Scientist: A phenylalanine on one of the target's helices stands out at this site. The target is an XRE family transcriptional regulator from Lactobacillales, possibly just one domain of it, and the binder is a nanobody.

The target sequence is MYADKDKIEWLLFESGKSLYEIQKKSGVAATTVADLAHKRSSIERMRFDNAAKLTKLADQLKEEATE

The starting nanobody is EVQLVESGGGVVQPGGSLRLSCVASRINFRLEIAAWYRQTPGNQRDWLATINYGGDTRYADSVKGRFTVSRDNAKNTVYLQMNSLRPEDTALYYCRDNIYGYWGQGTLVTVSS

Co-folded model of the target and the binder:
């Protein structure tokens, strides 16, 4: 398990996935995802387990796009 | 149901500029996080830019320095200013709501001499 800020930023702002899909697929709470997307909180300060869950989802989505 | 409506597309010469607009059709729907994409035939939609409610922006490398996304929150409107247009910018341009995933119908931009 690991966390990657650039992958989380890609997921939130570039991936084309809605915040609803992100919270559903990652298991990270909707308010946590929304606060990151609105810049009310920062990726650098988030809990490691939440950052790892978002990073894992980003990796899964990038892998799906290459298949 | 919410519909996003893009406008401002058209035909322009290389080196020209266009300004696209995006607005939600529903009075009570606020565009909080919006993004612009474009699509050419046979390809997936390419991400171009994203803007949040506070005005923070991100851009794809392919359009940095040429395209600027902005917003007018009082009008619930998001804009894409496209400068120094090239023939490869010819595409159907989409606005997207990143909260719920709504798309607009697209507005066509053709860059042609």
């Amino acid at each position: 398990m690991y966390a990657d800020k650039d992958k989380i930023e890609w997921l939130l702002f570039e991936s084309g996935k809605s915040l609803y899909e992100i919270q559903k697929k990652s298991g990270v709470a909707a308010t946590t995802v929304a606060d990151l997307a609105h810049k009310r909180s920062s990726i650098e300060r988030m809990r490691f387990d939440n950052a790892a869950k978002l990073t894992k989802l980003a990796d899964q989505l990038k892998e799906e796009a290459t298949e | 149901e919410v519909q996003l409506v893009e406008s401002g597309g058209g035909v322009v010469q290389p080196g020209g500029s266009l300004r696209l607009s995006c607005v939600a059709s529903r009075i009570n729907f606020r565009l909080e996080i919006a993004a612009w994409y474009r699509q050419t035939p046979g390809n997936q939609r390419d991400w171009l830019a994203t803007i949040n409610y506070g005005g923070d922006t991100r851009y794809a490398d392919s359009v940095k320095g040429r395209f600027t996304v902005s917003r007018d929150n009082a009008k619930n409107t998001v804009y894409l200013q496209m400068n120094s247009l090239r023939p490869e910018d010819t595409a159907l341009y989409y606005c997207r709501d990143n909260i719920y995933g709504y798309w607009g119908q697209g507005t066509l931009v053709t860059v042609s001499s």

Colleague: That phenylalanine is F13, counting sequentially along each chain, without antibody numbering. Every structure and outcome here is computed, and none is measured. At the start, the binder's T50 and R58 lie against F13, while its CDR3 loop pairs with the backbone of target L19 and Y20. Each trial is compared with the template, the best design so far.

Scientist: Is the binder improved by I to V at position 99, in CDR3?

Colleague: It appears not; predicted binding barely changes, so the template stays. Valine loses isoleucine's packing on target L19 but keeps the backbone hydrogen bonds to L19 and Y20, which may matter more.

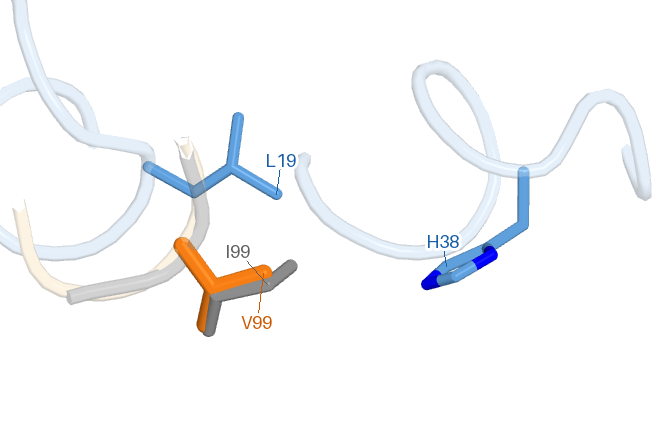
I to V at position 99 near target L19 and H38, with the old side chain gray, the new one orange and target residues blue. Only one of the repeated predictions is pictured each time, with dashes for its possible hydrogen bonds; the description keeps to bonds found in a majority of the models.

Scientist: Does Y to F at position 100 loosen the binder's hold?

Colleague: Yes, the predicted hold is reduced. This CDR3 tyrosine only grazes target S18, and the variant has no reliable pose, so the contacts don't explain why removing a hydroxyl matters.

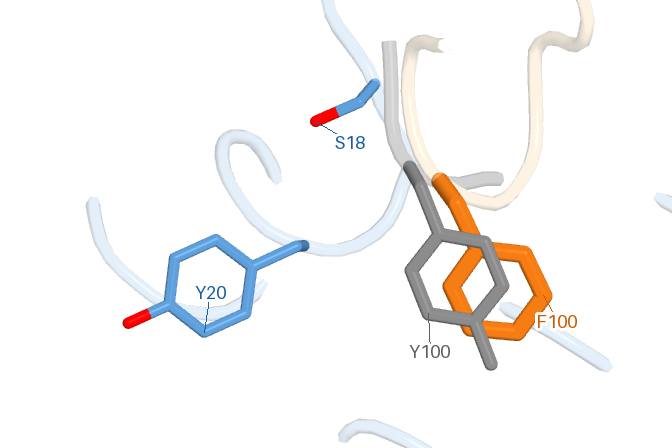
Y to F at position 100, near target S18 and Y20.

Scientist: Quick check on T to M at position 50 with R to N at position 96: gain, loss, or wash?

Colleague: A predicted loss. T50 in CDR2 and R96 in CDR3 touch target F13 and G16, respectively, and hydrogen-bond to their backbones. The variant's pose is uncertain, and neither swap can be blamed alone.

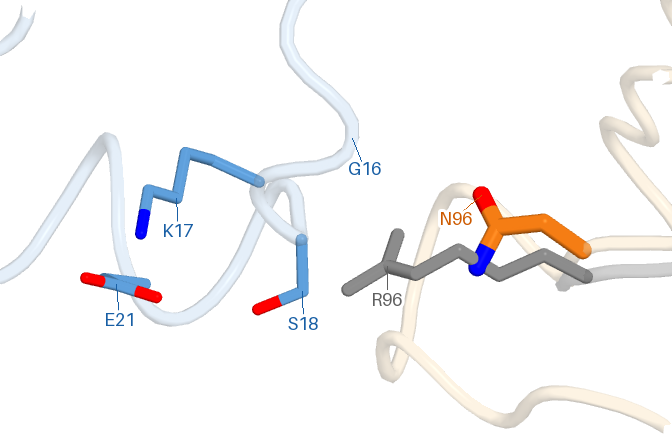
R to N at position 96, near target G16, K17, S18 and E21.

Scientist: Do E to T at position 32 and Y to W at position 100 improve things?

Colleague: It appears not; predicted binding worsens. E32 in CDR1 rests on target H38, and Y100 skims S18. One side chain shrinks and the other grows, but without a trustworthy pose the cause stays open.

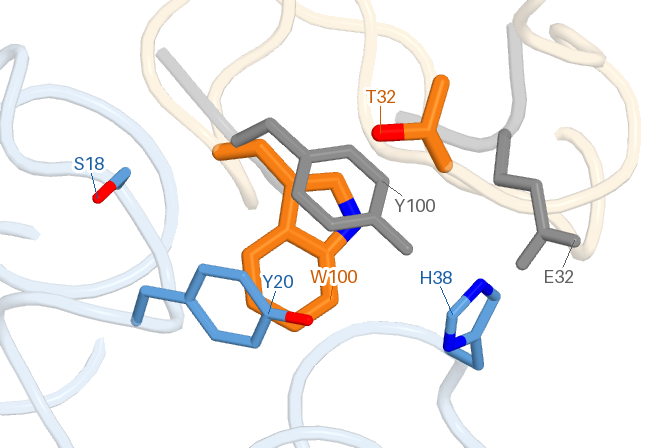
E to T at position 32 and Y to W at position 100, overlaid on the template's pose near target S18, Y20 and H38.

Scientist: Does N to D at position 98 weaken the hold?

Colleague: Yes, weaker binding is predicted, with no settled pose. N98 in CDR3 pairs backbone to backbone with target L19. Aspartate could do that too, so its charge may be the difficulty.

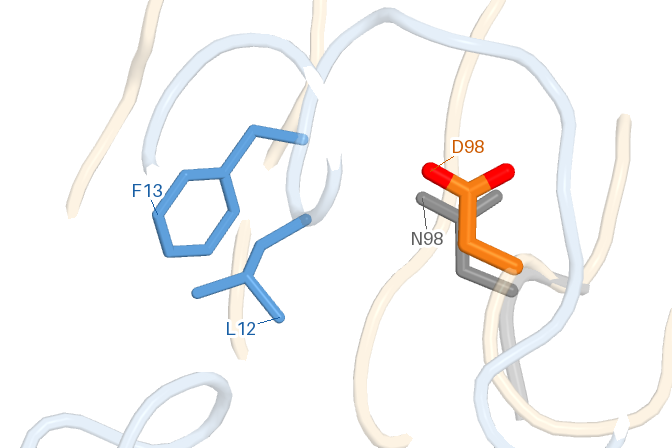
N to D at position 98, overlaid on the template's pose near target L12 and F13.

Scientist: N to Y at position 98 with I to V at position 99: gain, loss, or wash?

Colleague: A computed loss. Both positions pair with the target backbone in the template, and the variant cannot be placed reliably. Valine alone changes little, so suspicion falls on the bulky tyrosine.

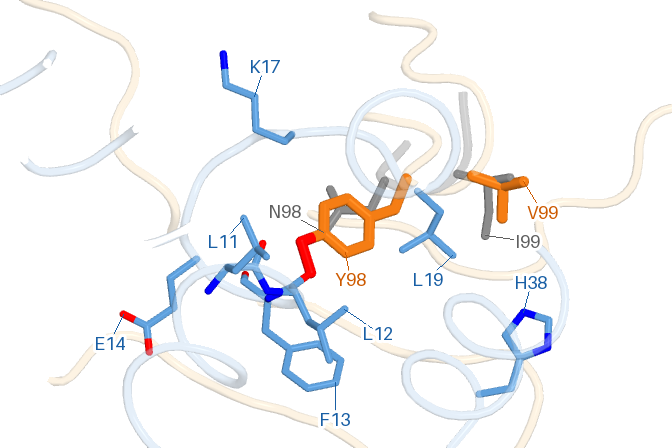
N to Y at position 98 and I to V at position 99, near target L11, L12, F13, E14, K17, L19 and H38.

Scientist: Is the binder improved by R to E at position 96?

Colleague: It appears not; modelled binding worsens and the pose is unresolved. Arginine donates a hydrogen bond to the backbone of target G16, and a negatively charged glutamate probably cannot stand in for it.

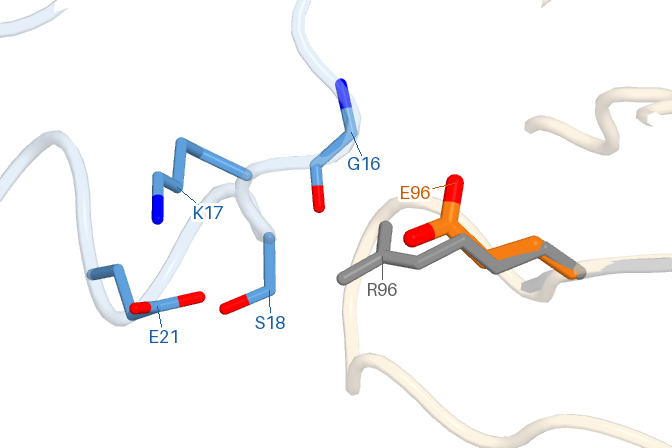
R to E at position 96, overlaid on the template's pose near target G16, K17, S18 and E21.

Scientist: Does T to I at position 50 reduce the hold?

Colleague: No, the predicted hold is about the same, and the template stays. Isoleucine lacks the hydroxyl that bonds to target F13's backbone, though it might still pack against the ring. The pose is too uncertain to tell.

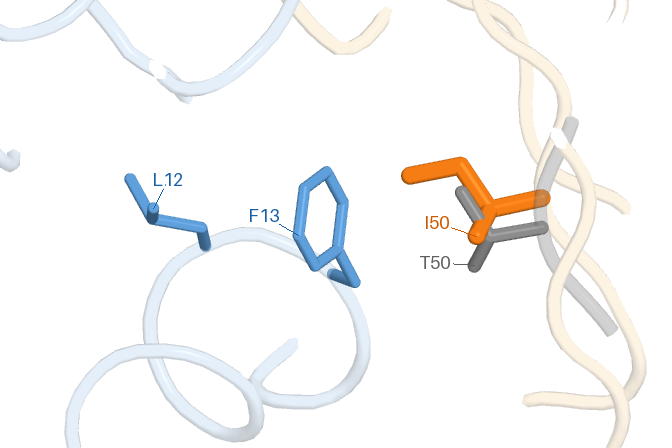
T to I at position 50, near target L12 and F13.

Scientist: And D to Y at position 56, in CDR2: gain, loss, or wash?

Colleague: A large predicted gain, making this the template. Aspartate only leans on target K39. Tyrosine packs against both K39 and F13 and hydrogen-bonds to E9, while binder N52 gains a bond to the backbone of target A37. The ring probably helps by covering F13's nonpolar surface.

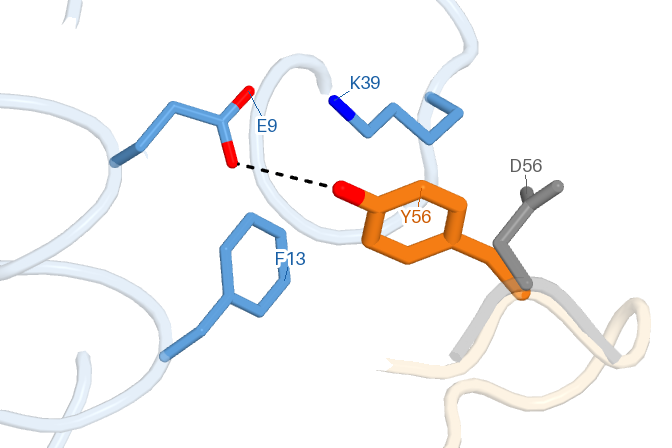
D to Y at position 56, near target E9, F13 and K39.

Scientist: Is that design improved by N to D at position 52?

Colleague: It appears not; predicted binding worsens sharply, with no dependable pose. Asparagine's amide can donate a hydrogen bond to target A37's backbone. Aspartate cannot, and would probably face a carbonyl oxygen with its negative charge.

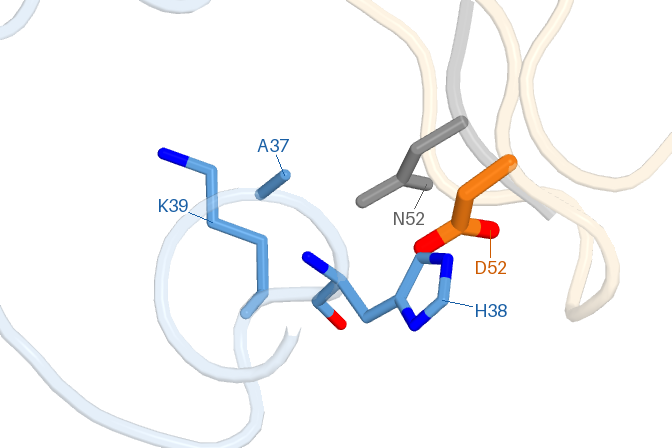
N to D at position 52, near target A37, H38 and K39.

Scientist: Does R to H at position 96 loosen the grip?

Colleague: No, the predicted grip becomes firmer, and this becomes the template. Histidine keeps arginine's packing and hydrogen bond at target G16. Binder Y37, in the framework, gains a bond to target E14's backbone, while Y56 loses its bond to E9. A compact donor may let this loop of the target settle better.

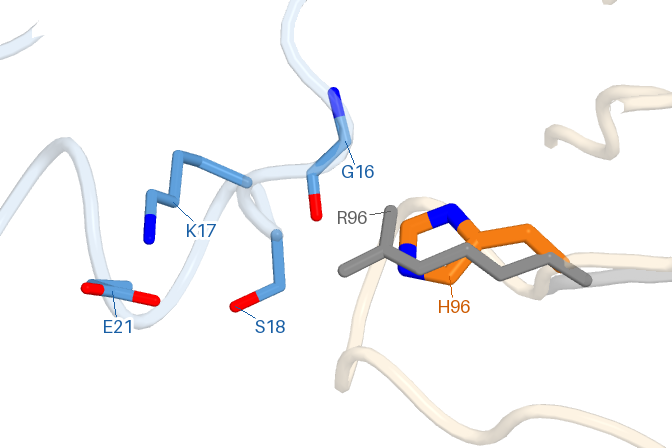
R to H at position 96, near target G16, K17, S18 and E21.

Scientist: Y to S at position 53, in CDR2: gain, loss, or wash?

Colleague: A predicted gain, carried into the template. Tyrosine hardly reaches target H38, whereas serine hydrogen-bonds to it. The shorter side chain seems to put its hydroxyl at a more useful distance.

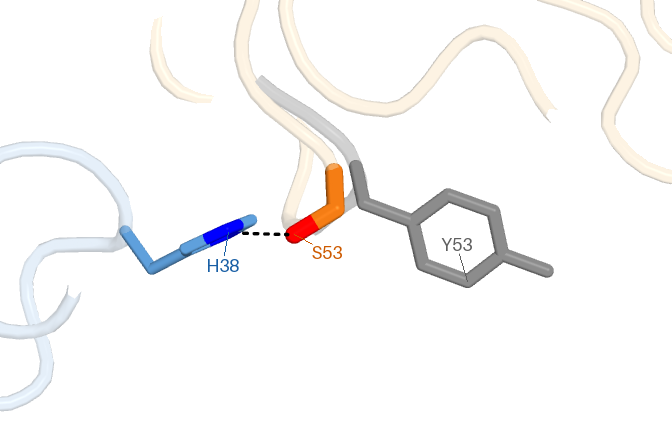
Y to S at position 53, near target H38.

Scientist: Is the binder improved by I to T at position 33 with N to S at position 52?

Colleague: It appears not; computed binding is far worse. I33 in CDR1 packs on target A37 and H38, and N52 now bonds to both their backbones. Smaller side chains might fall short, but the pose is unreliable and the effects can't be separated.

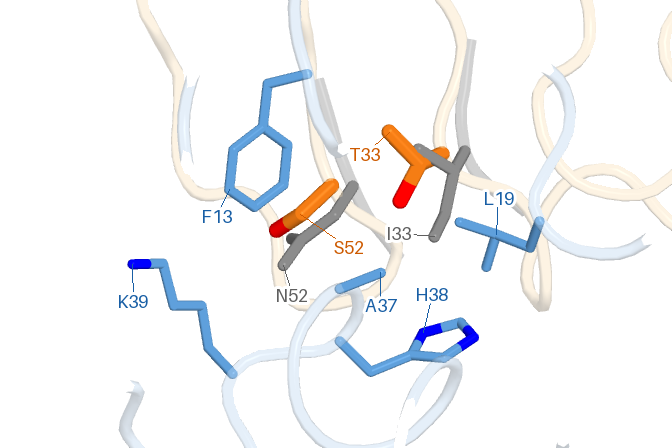
I to T at position 33 and N to S at position 52, overlaid on the template's pose near target F13, L19, A37, H38 and K39.

Scientist: Does E to L at position 32 reduce the hold?

Colleague: Yes, the predicted hold is greatly reduced. Glutamate lies against target H38, while leucine finds no lasting contact. A long, negatively charged side chain may suit that histidine better.

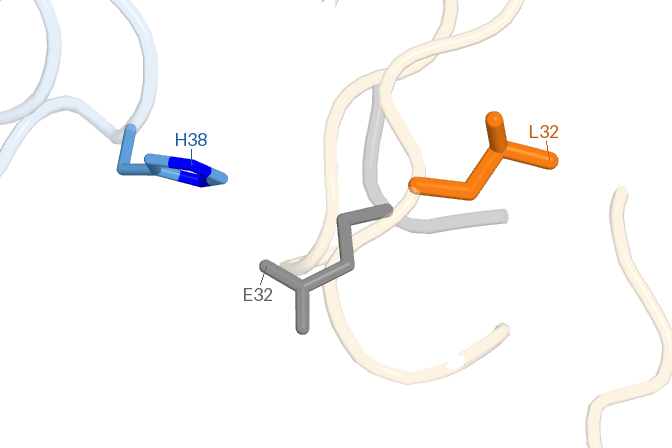
E to L at position 32, near target H38.

Scientist: N to Y at position 98 with Y to L at position 100: gain, loss, or wash?

Colleague: A large predicted loss. Y98 keeps the pairing with target L19, adds packing on L12, F13 and G16, and bonds to the backbones of F13 and E14. L100 still just brushes S18. But binder I99 loses its bond to L19, and N52 its bond to H38. The added contacts may come at the expense of fit, though either swap could be responsible.

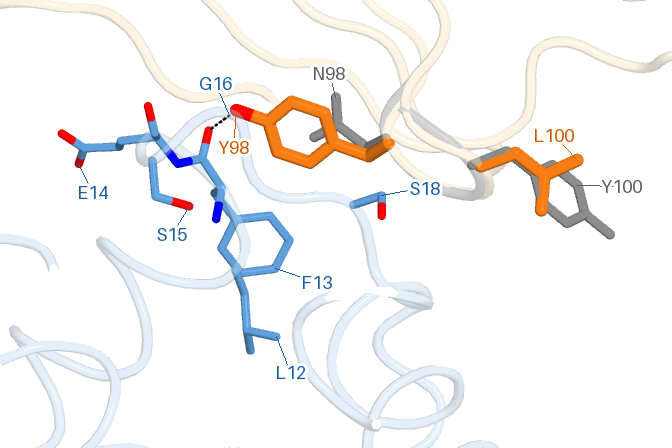
N to Y at position 98 and Y to L at position 100, near target L12, F13, E14, S15, G16 and S18.

Scientist: Do Y to D at position 56 and H to R at position 96 improve the binder?

Colleague: It appears not; restoring these starting residues makes predicted binding far worse. Arginine keeps the contacts at target G16, but aspartate leaves F13 and scarcely touches K39. Binder Y37 and N52 lose their bonds to target E14 and A37, and a new bond from binder E32 to H38 evidently doesn't compensate.

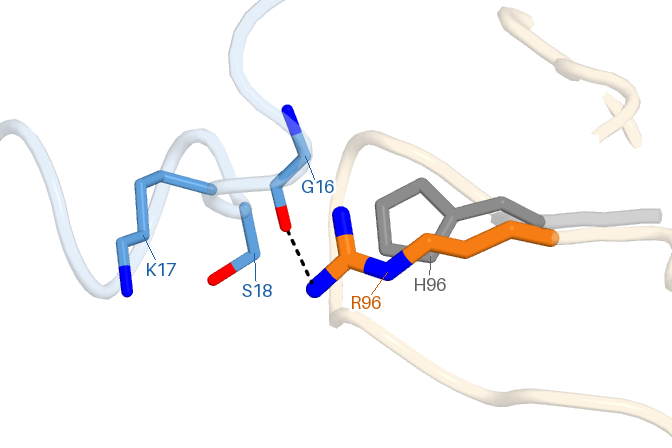
H to R at position 96, near target G16, K17 and S18.

Scientist: Do N to L at position 98 and I to T at position 99 weaken the hold?

Colleague: No, the predicted hold becomes firmer, and both enter the template. The backbone pairing survives, and leucine adds packing on target G16, while threonine gives up packing on L19. Binder I33 shifts from target A37 to F13, and N52 loses its bond to H38. Leucine may fill space without tyrosine's bulk, but the credit belongs to the pair.

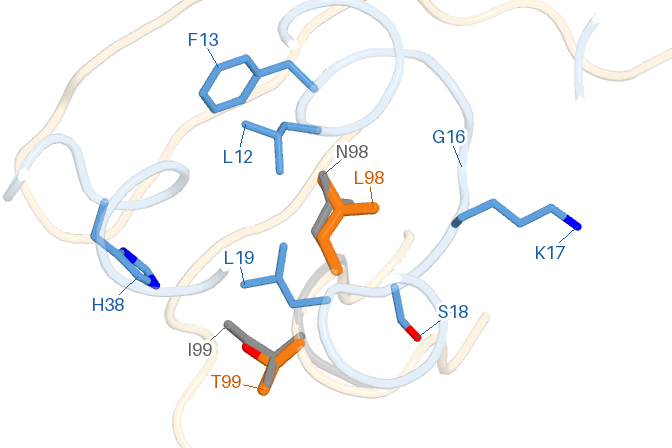
N to L at position 98 and I to T at position 99, near target L12, F13, G16, K17, S18, L19 and H38.

Scientist: Which design is best overall?

Colleague: That last one, carrying S53, Y56, H96, L98 and T99. It is predicted to bind far better than the start, with a confidently modelled interface.

Its sequence is EVQLVESGGGVVQPGGSLRLSCVASRINFRLEIAAWYRQTPGNQRDWLATINSGGYTRYADSVKGRFTVSRDNAKNTVYLQMNSLRPEDTALYYCHDLTYGYWGQGTLVTVSS

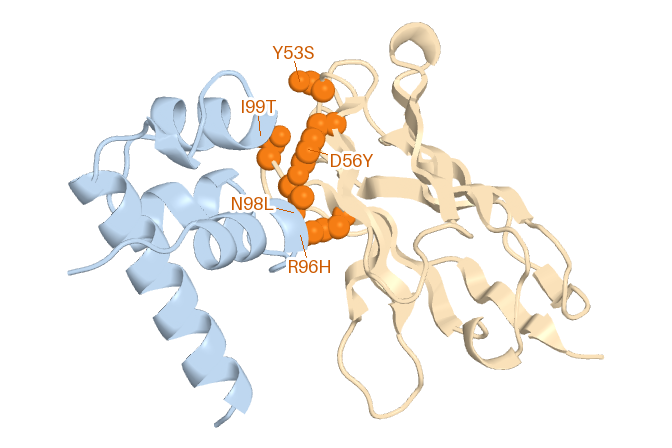
The whole final complex, with the target pale blue, the binder pale orange and side chains that differ from the start as orange spheres.

Scientist: So what does this target want from a binder?

Colleague: The predictions favor surrounding target F13 with the binder's I33, T50, R58 and especially an aromatic ring at 56. R58 also forms salt bridges with target E9 and E14. They favor hydrogen-bond donors facing the target's backbone: Y37, W47, N52 and a compact H96. Beside target H38, they prefer a small hydroxyl at binder position 53 and glutamate at 32. Positions 98 and 99 should keep their backbone pairing with target L19 and Y20, as leucine and threonine do together.

The predictions discourage negative charge at 52, 96 and 98, and every design with tyrosine at 98, or without it at 100, fares worse.